# Reading a nanobody interface, one design at a time

The target is an immunity protein 63 domain-containing protein from Mycobacteriaceae, and the sequence below may be one domain of it. Immunity proteins generally protect bacteria from toxins.

Target sequence: MGPVLSQHGFAPDGATGDIEFGDLPAWSVFYRREDCKLQVCWSAREGGIDFLLASVDAPNEFGLLNKSKKWQFLLLLSDFDDGLSTPALDAAADVWWQWRRALFEAHFPAAHAALLAHE

The site combined several kinds of surface. Leu75, Leu76 and Leu77 lay on a helix, with Phe73 in the loop beside it. Gly47 to Asp50 formed a strand, Trp96 and Trp99 came from another helix, and Glu46, Asp79 and Asp81 added negative charge from loops.

The binder was a nanobody, a single antibody domain that reaches its target mainly through three loops, CDR1 to CDR3. Residues are numbered sequentially along each chain.

Starting binder sequence: QVQLVESGGGLVQAGGSLRLSCAASGSSFRINKMGWYRQAPGKQREVVATSTALDFINYADSVKGRFTISRDNDKNTVDLQMNNLKPEDTADYYCRATYLTRGSILYRYWGQGTQVTVSS

A model of the two together, with the target as the first chain:
Amino acid sequence: MGPVLSQHGFAPDGATGDIEFGDLPAWSVFYRREDCKLQVCWSAREGGIDFLLASVDAPNEFGLLNKSKKWQFLLLLSDFDDGLSTPALDAAADVWWQWRRALFEAHFPAAHAALLAHE
Amino acid sequence: QVQLVESGGGLVQAGGSLRLSCAASGSSFRINKMGWYRQAPGKQREVVATSTALDFINYADSVKGRFTISRDNDKNTVDLQMNNLKPEDTADYYCRATYLTRGSILYRYWGQGTQVTVSS
């Protein structure tokens, strides 16, 4: 993910380390650019990895709690169908990461525009 | 399986108003986006208005100031108040729901549609 995020102007902006969500492990990694913030988050409770965007004034907080209510899911900010197929449940980790990279590339332009236009 | 049921369409004179309603039934998660799309004869389906559960709202430029989207999270409904209707608003109107599970997996649903006809 690093090279893809760097190509879109994101630089590393910290991480939560190991935290708990519903008594199970979770984490977020934060990235920043001049006009927005990105987080990549995971929880054992919910399974899987999600991308969230926020305005630059958002606190770096675990996105599934989102106490500030400033973090929005990338895929809910986008308003189009990407045509990508979800990997098989037993697919290898590199297949899942290839899919997540494609997902980010497909949706980030629209999600970014929607975030900046938000009233 | 989520099912979407639209209501409120019909025939109205230019300058009039209609309120569309869409109820989602079946299992649903709190993290979702619901909205309205429309398709006029001979045209591609276009977005009209969308709202997430966290009140992130978008409108098409052609309807801003005339249409208002609203959600009732308790009833799992999304409504579209359409004011100052014009003949150009004549179309089939479709409810759409997007439900995000964790791990960036989306489920997308369409309603069957409701016809809106605006006469001059």

In the starting model, CDR1 and CDR2 covered the leucine helix and the target's C-terminal end, while CDR3 ran along the strand and reached Asp81. All structures and binding effects here are computer predictions, not laboratory findings. Each design was built on the running best, which was at first the starting binder.

## 1. Leu100 in CDR3

The first design carried one replacement, L100F. Binding to the target under L100F was predicted to be impaired, so the running best stayed as it was. Leu100 of the binder had rested against the target's Phe73, Leu75 and Leu76, a greasy patch that suits a hydrophobic side chain. Phenylalanine is also hydrophobic, but larger and aromatic. No reliable model of its contacts was available, so the cause of the loss remained open.

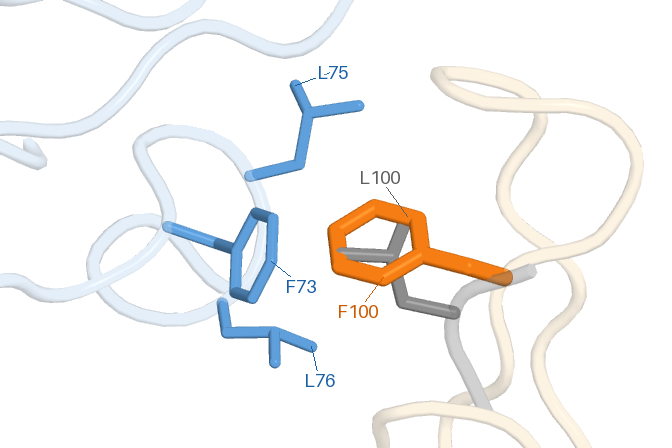
Close-up of L100F, with the old side chain in gray, the new one in orange and the target's Phe73, Leu75 and Leu76 in blue. These views use one predicted model apiece and draw its polar contacts as dashes; only those that persist from model to model count as bonds in the text.

## 2. Leu100, Arg102 and Ile105

This design combined three CDR3 replacements: L100R, R102P and I105H. Their joint interaction was predicted to lose strength against the running best, which was kept. Before the change, Leu100 had covered the same greasy patch, Arg102 had lain against the target's Glu46 and Leu64, and Ile105 had touched Thr86. The new contacts could not be placed with confidence. A likely problem was the charge that L100R brought to a hydrophobic patch, though the three effects could not be separated.

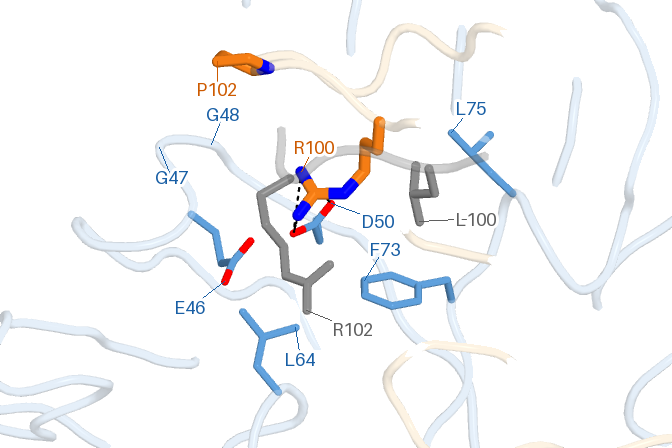
Close-up of L100R and R102P, with the target's Glu46, Gly47, Gly48, Asp50, Leu64, Phe73 and Leu75.

## 3. Ile105 alone

Here I105G was the only replacement. The interface with the target was predicted to be plausibly less stable, and the running best did not change. Ile105, near the end of CDR3, had rested against the target's Thr86. Glycine has no side chain with which to fill that space, and this loss of hydrophobic bulk probably contributed. The new loop position was not resolved confidently.

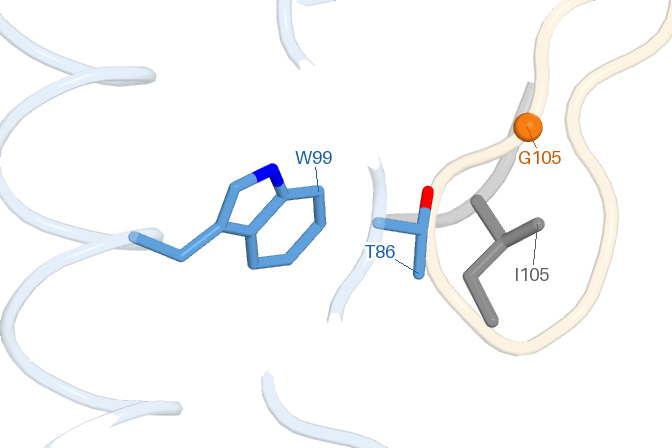
Close-up of I105G, with the target's Thr86 and Trp99.

## 4. Asp55 and Phe56 in CDR2

Two neighbors in CDR2 were changed together, D55T and F56L. Binding under the pair was predicted to be impaired, and neither replacement was carried forward. Asp55 had made only slight contact with the target's His118. Phe56 had been far more engaged, lying against Gln72, Leu77, Ala114, Leu115 and His118. Leucine is hydrophobic but smaller and not aromatic, so it may have covered this broad surface less well. The model gave no dependable view of the new contacts, and the share owed to D55T was unknown.

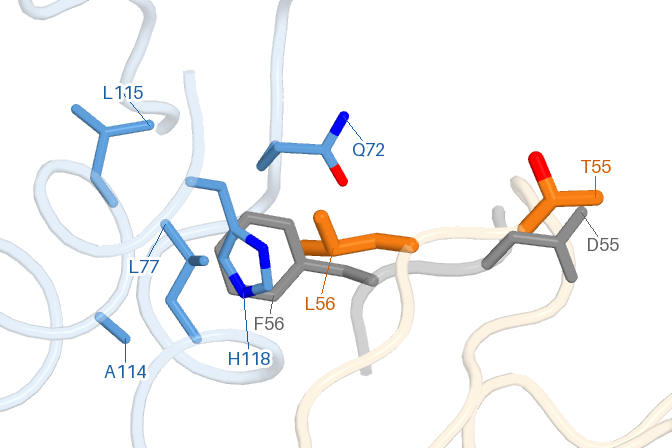
Close-up of F56L and D55T, with the target's Gln72, Leu77, Ala114, Leu115 and His118.

## 5. Ile31, Lys33 and Ser104

This design joined I31V and K33Y in CDR1 with S104I in CDR3. The interaction made by this variant was predicted to lose much of its strength against the running best, which stayed in place. Ile31 had touched the target's Phe73 and Leu76, and the Lys33 side chain had hydrogen-bonded to the backbone of Leu76. Ser104 had hydrogen-bonded to Asp50 and to the backbone of Ile49. Isoleucine's side chain cannot form hydrogen bonds, which offered one plausible reason for the drop, but the three replacements were never separated.

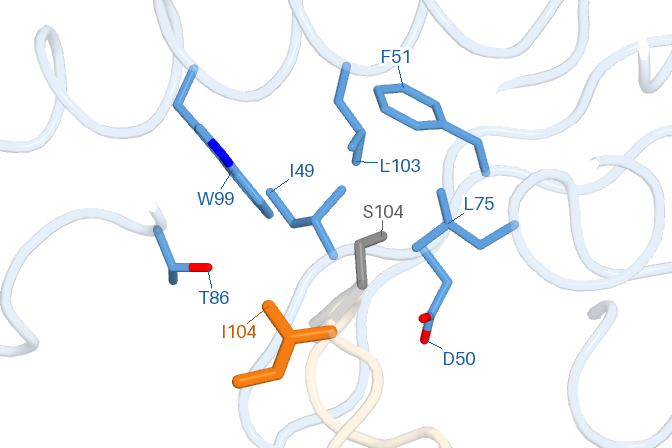
Close-up of S104I, with the target's Ile49, Asp50, Phe51, Leu75, Thr86, Trp99 and Leu103.

## 6. Phe56, Arg96 and Thr98

The next set was F56W in CDR2 with R96W and T98P in CDR3. The interface was predicted to be plausibly much less stable, and the running best was retained. Phe56 had covered the surface around Leu77 and His118, Arg96 had formed a salt bridge with the target's Asp81, and Thr98 had only grazed Leu76. Tryptophan carries no positive charge, so R96W removed a partner for Asp81. That loss probably mattered, but the design could not show how much each replacement cost.

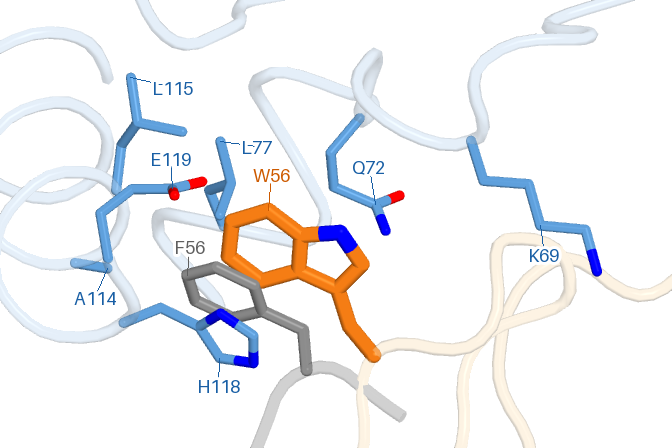
Close-up of F56W, with the target's Lys69, Gln72, Leu77, Ala114, Leu115, His118 and Glu119.

## 7. Thr52 and Gly103

T52W in CDR2 was paired with G103L in CDR3. Binding under the two replacements was predicted to be strongly impaired, so both were dropped. Thr52 had lightly touched the target's Gln72 and Leu76. Gly103 had used its backbone to hydrogen-bond to Asp50. Both new side chains were much larger than the old ones, and crowding was a possible cause, although no trustworthy new arrangement was available to test that idea.

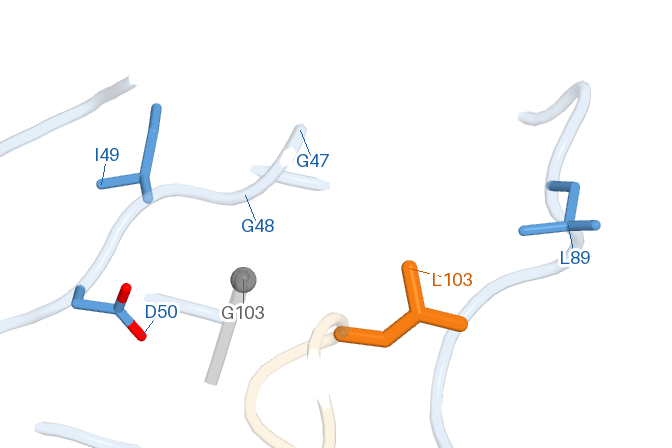
Close-up of G103L, with the target's Gly47, Gly48, Ile49, Asp50 and Leu89.

## 8. Leu100 again, now with Ser104

L100F returned, this time together with S104R. The interaction made by this variant was predicted to gain a great deal of strength over the running best, and both replacements were carried forward. Phe100 kept the old contacts with Phe73, Leu75 and Leu76. Arg104 gave up the hydrogen bonds of Ser104 but formed salt bridges with the target's Glu46 and Asp50, while Lys33 gained one with Asp79. Since L100F alone had been predicted to weaken binding, the gain depended on S104R, plausibly because its positive charge suited this acidic spot. S104R was not tested without Phe100.

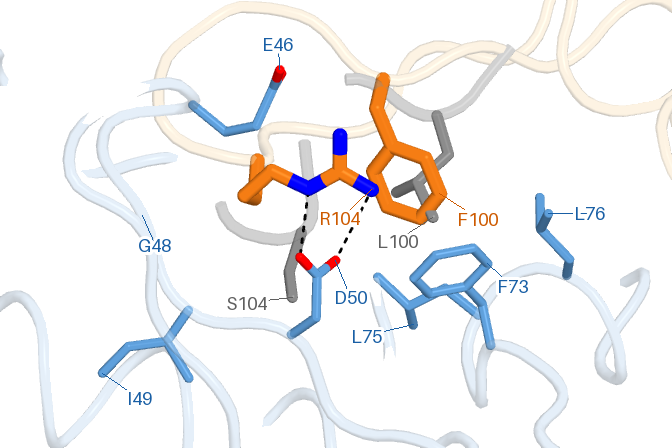
Close-up of S104R and L100F, with the target's Glu46, Gly48, Ile49, Asp50, Phe73, Leu75 and Leu76.

## 9. Gly103 alone

G103L was now tried by itself on the new running best. The interface was predicted to be plausibly much less stable, and glycine was kept. In the running best, Gly103 had shared a backbone-to-backbone hydrogen bond with the target's Glu46. Leu103 rested against Leu89 instead, and that bond was gone. Elsewhere, Arg96 lost its salt bridge with Asp81, and Arg104 lost some of its packing. The hydrophobic contact with Leu89 apparently did not repay these polar losses.

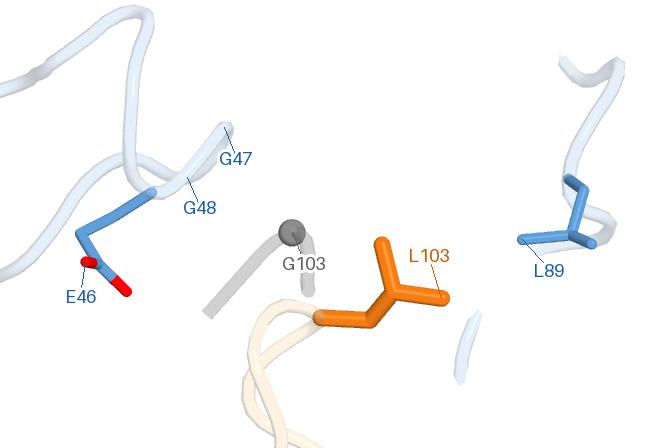
Close-up of G103L, with the target's Glu46, Gly47, Gly48 and Leu89.

## 10. Arg104 and Ile105

Two adjacent CDR3 residues were replaced, R104Q and I105L. Binding under the pair was predicted to be strongly impaired, and the running best was unchanged. Arg104 had bridged to the target's Glu46 and Asp50, while Ile105 had lain against Thr86 and Trp96. Glutamine is polar but uncharged, so it could not replace the salt bridges, a likely contributor to the loss. The part played by I105L could not be isolated, and the variant's own contacts remained uncertain.

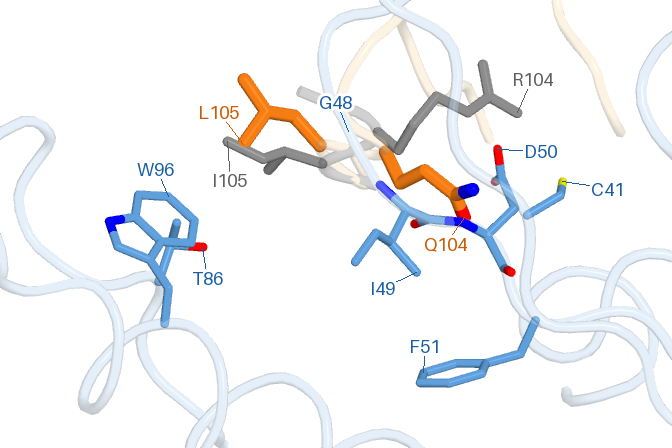
Close-up of R104Q and I105L, laid onto the earlier design's pose, with the target's Cys41, Gly48, Ile49, Asp50, Phe51, Thr86 and Trp96.

## 11. Phe56 and Arg104

R104Q appeared again, now with F56Y in CDR2. The interaction made by this variant was predicted to lose much of its strength against the running best, which was kept. Phe56 had rested against the target's Gln72, Leu77 and His118. Tyrosine keeps the aromatic ring but adds a polar hydroxyl group. At position 104, the positive charge facing Glu46 and Asp50 was again removed, which probably hurt. With no confident model of the new contacts, the effect of F56Y could not be judged.

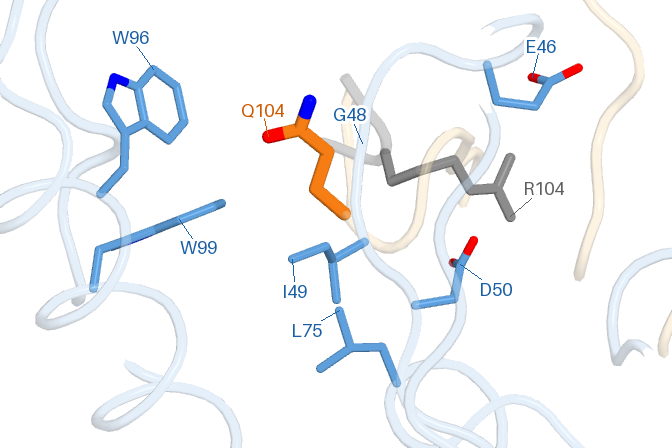
Close-up of R104Q, laid onto the earlier design's pose, with the target's Glu46, Gly48, Ile49, Asp50, Leu75, Trp96 and Trp99.

## 12. Asn32 in CDR1

N32D was a single, subtle replacement: the two side chains are similar in size, but aspartate is negatively charged. The interface was predicted to be plausibly more stable, and N32D joined the running best. Asn32 had rested against the target's Leu76, and Asp32 did the same. The direct contacts therefore did not explain the gain.

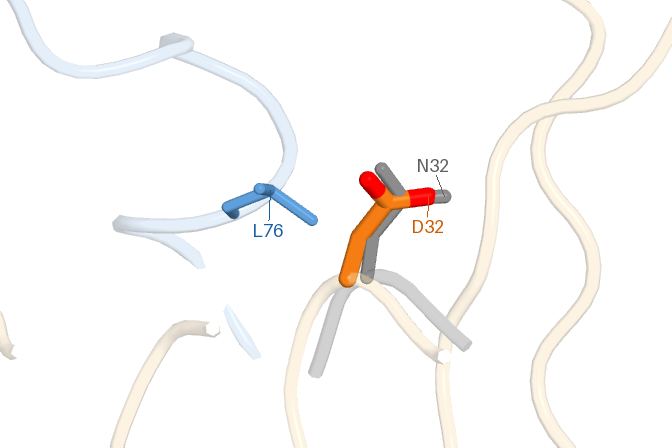
Close-up of N32D, with the target's Leu76.

## 13. Phe56 and Ile105

F56L in CDR2 was combined with I105Y in CDR3. Binding under these replacements was predicted to be strongly impaired, and neither was kept. Phe56 had covered Gln72, Leu77 and His118, while Ile105 had sat against Thr86 and Trp96 at the other end of the interface. Leucine's smaller side chain may have left part of the first surface uncovered. The modelled contacts were too uncertain to show whether F56L or I105Y did more harm.

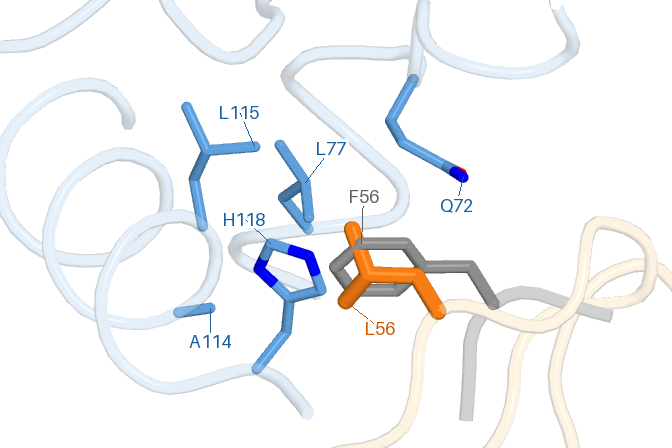
Close-up of F56L, with the target's Gln72, Leu77, Ala114, Leu115 and His118.

## 14. Leu54, Gly103 and Leu106

This design brought together L54Y in CDR2 with G103Y and L106I in CDR3. Their joint interaction was predicted to gain strength over the running best, and all three were carried forward. Leu54 had only brushed the target's Asn66, whereas Tyr54 lay against Phe73 and Leu76. Tyr103 kept the backbone hydrogen bonds to Glu46 and the target's Arg100, and added contacts with Gly47, Leu89 and Trp96. Ile106 still touched Leu75, and Asp55 gained a salt bridge with Lys69. The added aromatic contacts probably helped, but no single replacement could claim the gain.

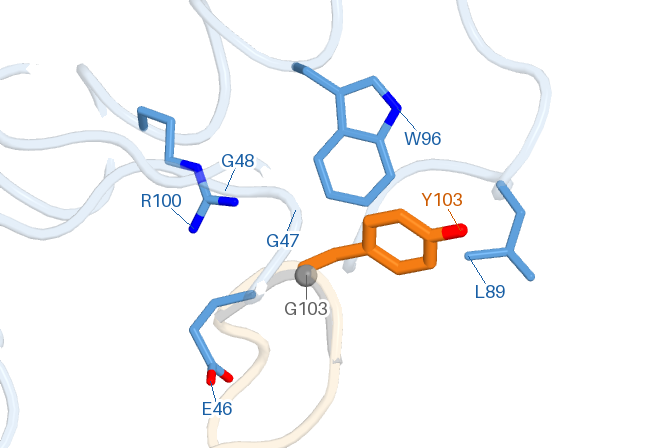
Close-up of G103Y, with the target's Glu46, Gly47, Gly48, Leu89, Trp96 and Arg100.

## 15. Phe56 and Arg104, with different side chains

The replacements were F56N and R104Y. The interface was predicted to be plausibly much less stable, so the running best stood. The Asn56 side chain hydrogen-bonded to the backbone of the target's Lys69 but no longer touched Leu77 or His118. Tyr104 hydrogen-bonded to the backbone of Ile49 and rested against Trp99, yet both salt bridges of Arg104 were lost. The whole binder also shifted, and Arg96 lost its bridge to Asp81. Fewer charge pairs offered a plausible explanation, though the two replacements could not be separated.

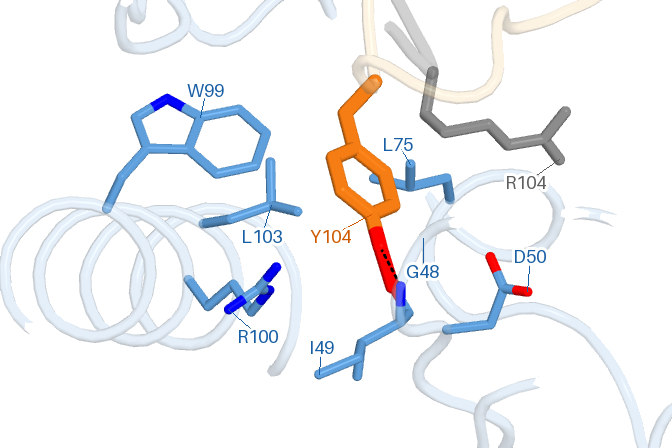
Close-up of R104Y, with the old binder laid onto the new pose and the target's Gly48, Ile49, Asp50, Leu75, Trp99, Arg100 and Leu103.

## 16. Tyr54, Arg102 and Arg104

This set was Y54N in CDR2 with R102Y and R104S in CDR3. Binding was predicted to be impaired, and none of the three was adopted. Asn54 lost the contacts with Phe73 and Leu76. Tyr102 still touched Glu46 but lacked the side-chain hydrogen bonds that Arg102 had made to the backbones of Ala44 and Arg45. Ser104 hydrogen-bonded to Asp50 but could not form a salt bridge. Weaker charge pairing was again a likely factor, within a combined effect.

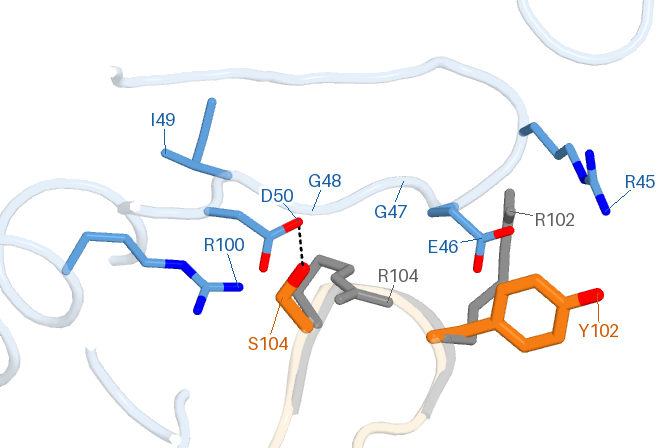
Close-up of R104S and R102Y, with the target's Arg45, Glu46, Gly47, Gly48, Ile49, Asp50 and Arg100.

## 17. Tyr54, Ile57 and Arg104

Y54V and I57Q in CDR2 were joined by R104F in CDR3. The interaction made by this variant was predicted to lose strength against the running best, which remained in place. Val54 touched Lys69 instead of Phe73 and Leu76, and Gln57 lost the backbone hydrogen bond to His118. Phe104 made broad contact, reaching Glu46, Gly48, Ile49, Asp50, Leu64 and Phe73, but had no charge to pair with the two acids. That missing charge may explain why ample packing was not enough, although the other replacements may also have contributed.

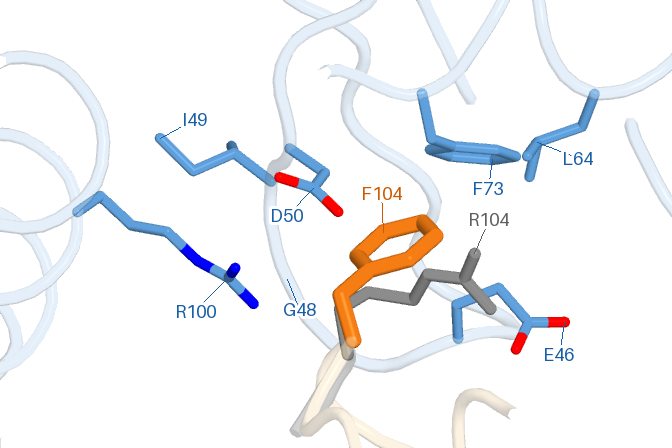
Close-up of R104F, with the target's Glu46, Gly48, Ile49, Asp50, Leu64, Phe73 and Arg100.

## The best design and what this target wanted

The overall best was the design carrying N32D, L54Y, L100F, G103Y, S104R and L106I. Its binding was predicted to be far stronger than that of the starting binder.

Final binder sequence: QVQLVESGGGLVQAGGSLRLSCAASGSSFRIDKMGWYRQAPGKQREVVATSTAYDFINYADSVKGRFTISRDNDKNTVDLQMNNLKPEDTADYYCRATYFTRYRIIYRYWGQGTQVTVSS

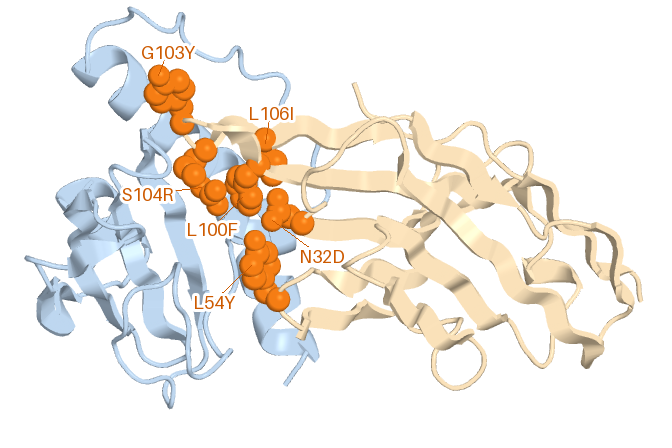
The whole final complex, with the target in pale blue, the binder in pale orange and the side chains that differ from the start shown as orange spheres.

The predictions most clearly favored a positively charged side chain at position 104, facing the target's Glu46 and Asp50. Glutamine, tyrosine, serine and phenylalanine there all appeared in weaker designs, though always beside other replacements. Arg96, opposite Asp81, and Lys33, near Asp79, fit the same pattern, but less firmly.

Position 100 called for a hydrophobic side chain against Phe73, Leu75 and Leu76. Phenylalanine served well alongside Arg104 but not alone in the starting binder, so its value depended on context. At position 56, phenylalanine was the safest choice: leucine, tryptophan, tyrosine and asparagine all came with losses, none of them tested alone. Position 105 favored isoleucine near Thr86 and Trp96; glycine alone weakened the prediction, while histidine, leucine and tyrosine did so only in combinations.

Position 103 needed to keep its backbone hydrogen bond to Glu46. Leucine lost it, while tyrosine kept it and belonged to a successful set. Tyrosine at position 54 was likewise supported only as part of a group, and the benefit of Asp32 remained unexplained. For a new binder, the predictions favored hydrophobic cover over the leucine helix and positive charge beside the acids, and advised against giving up that charge for packing alone.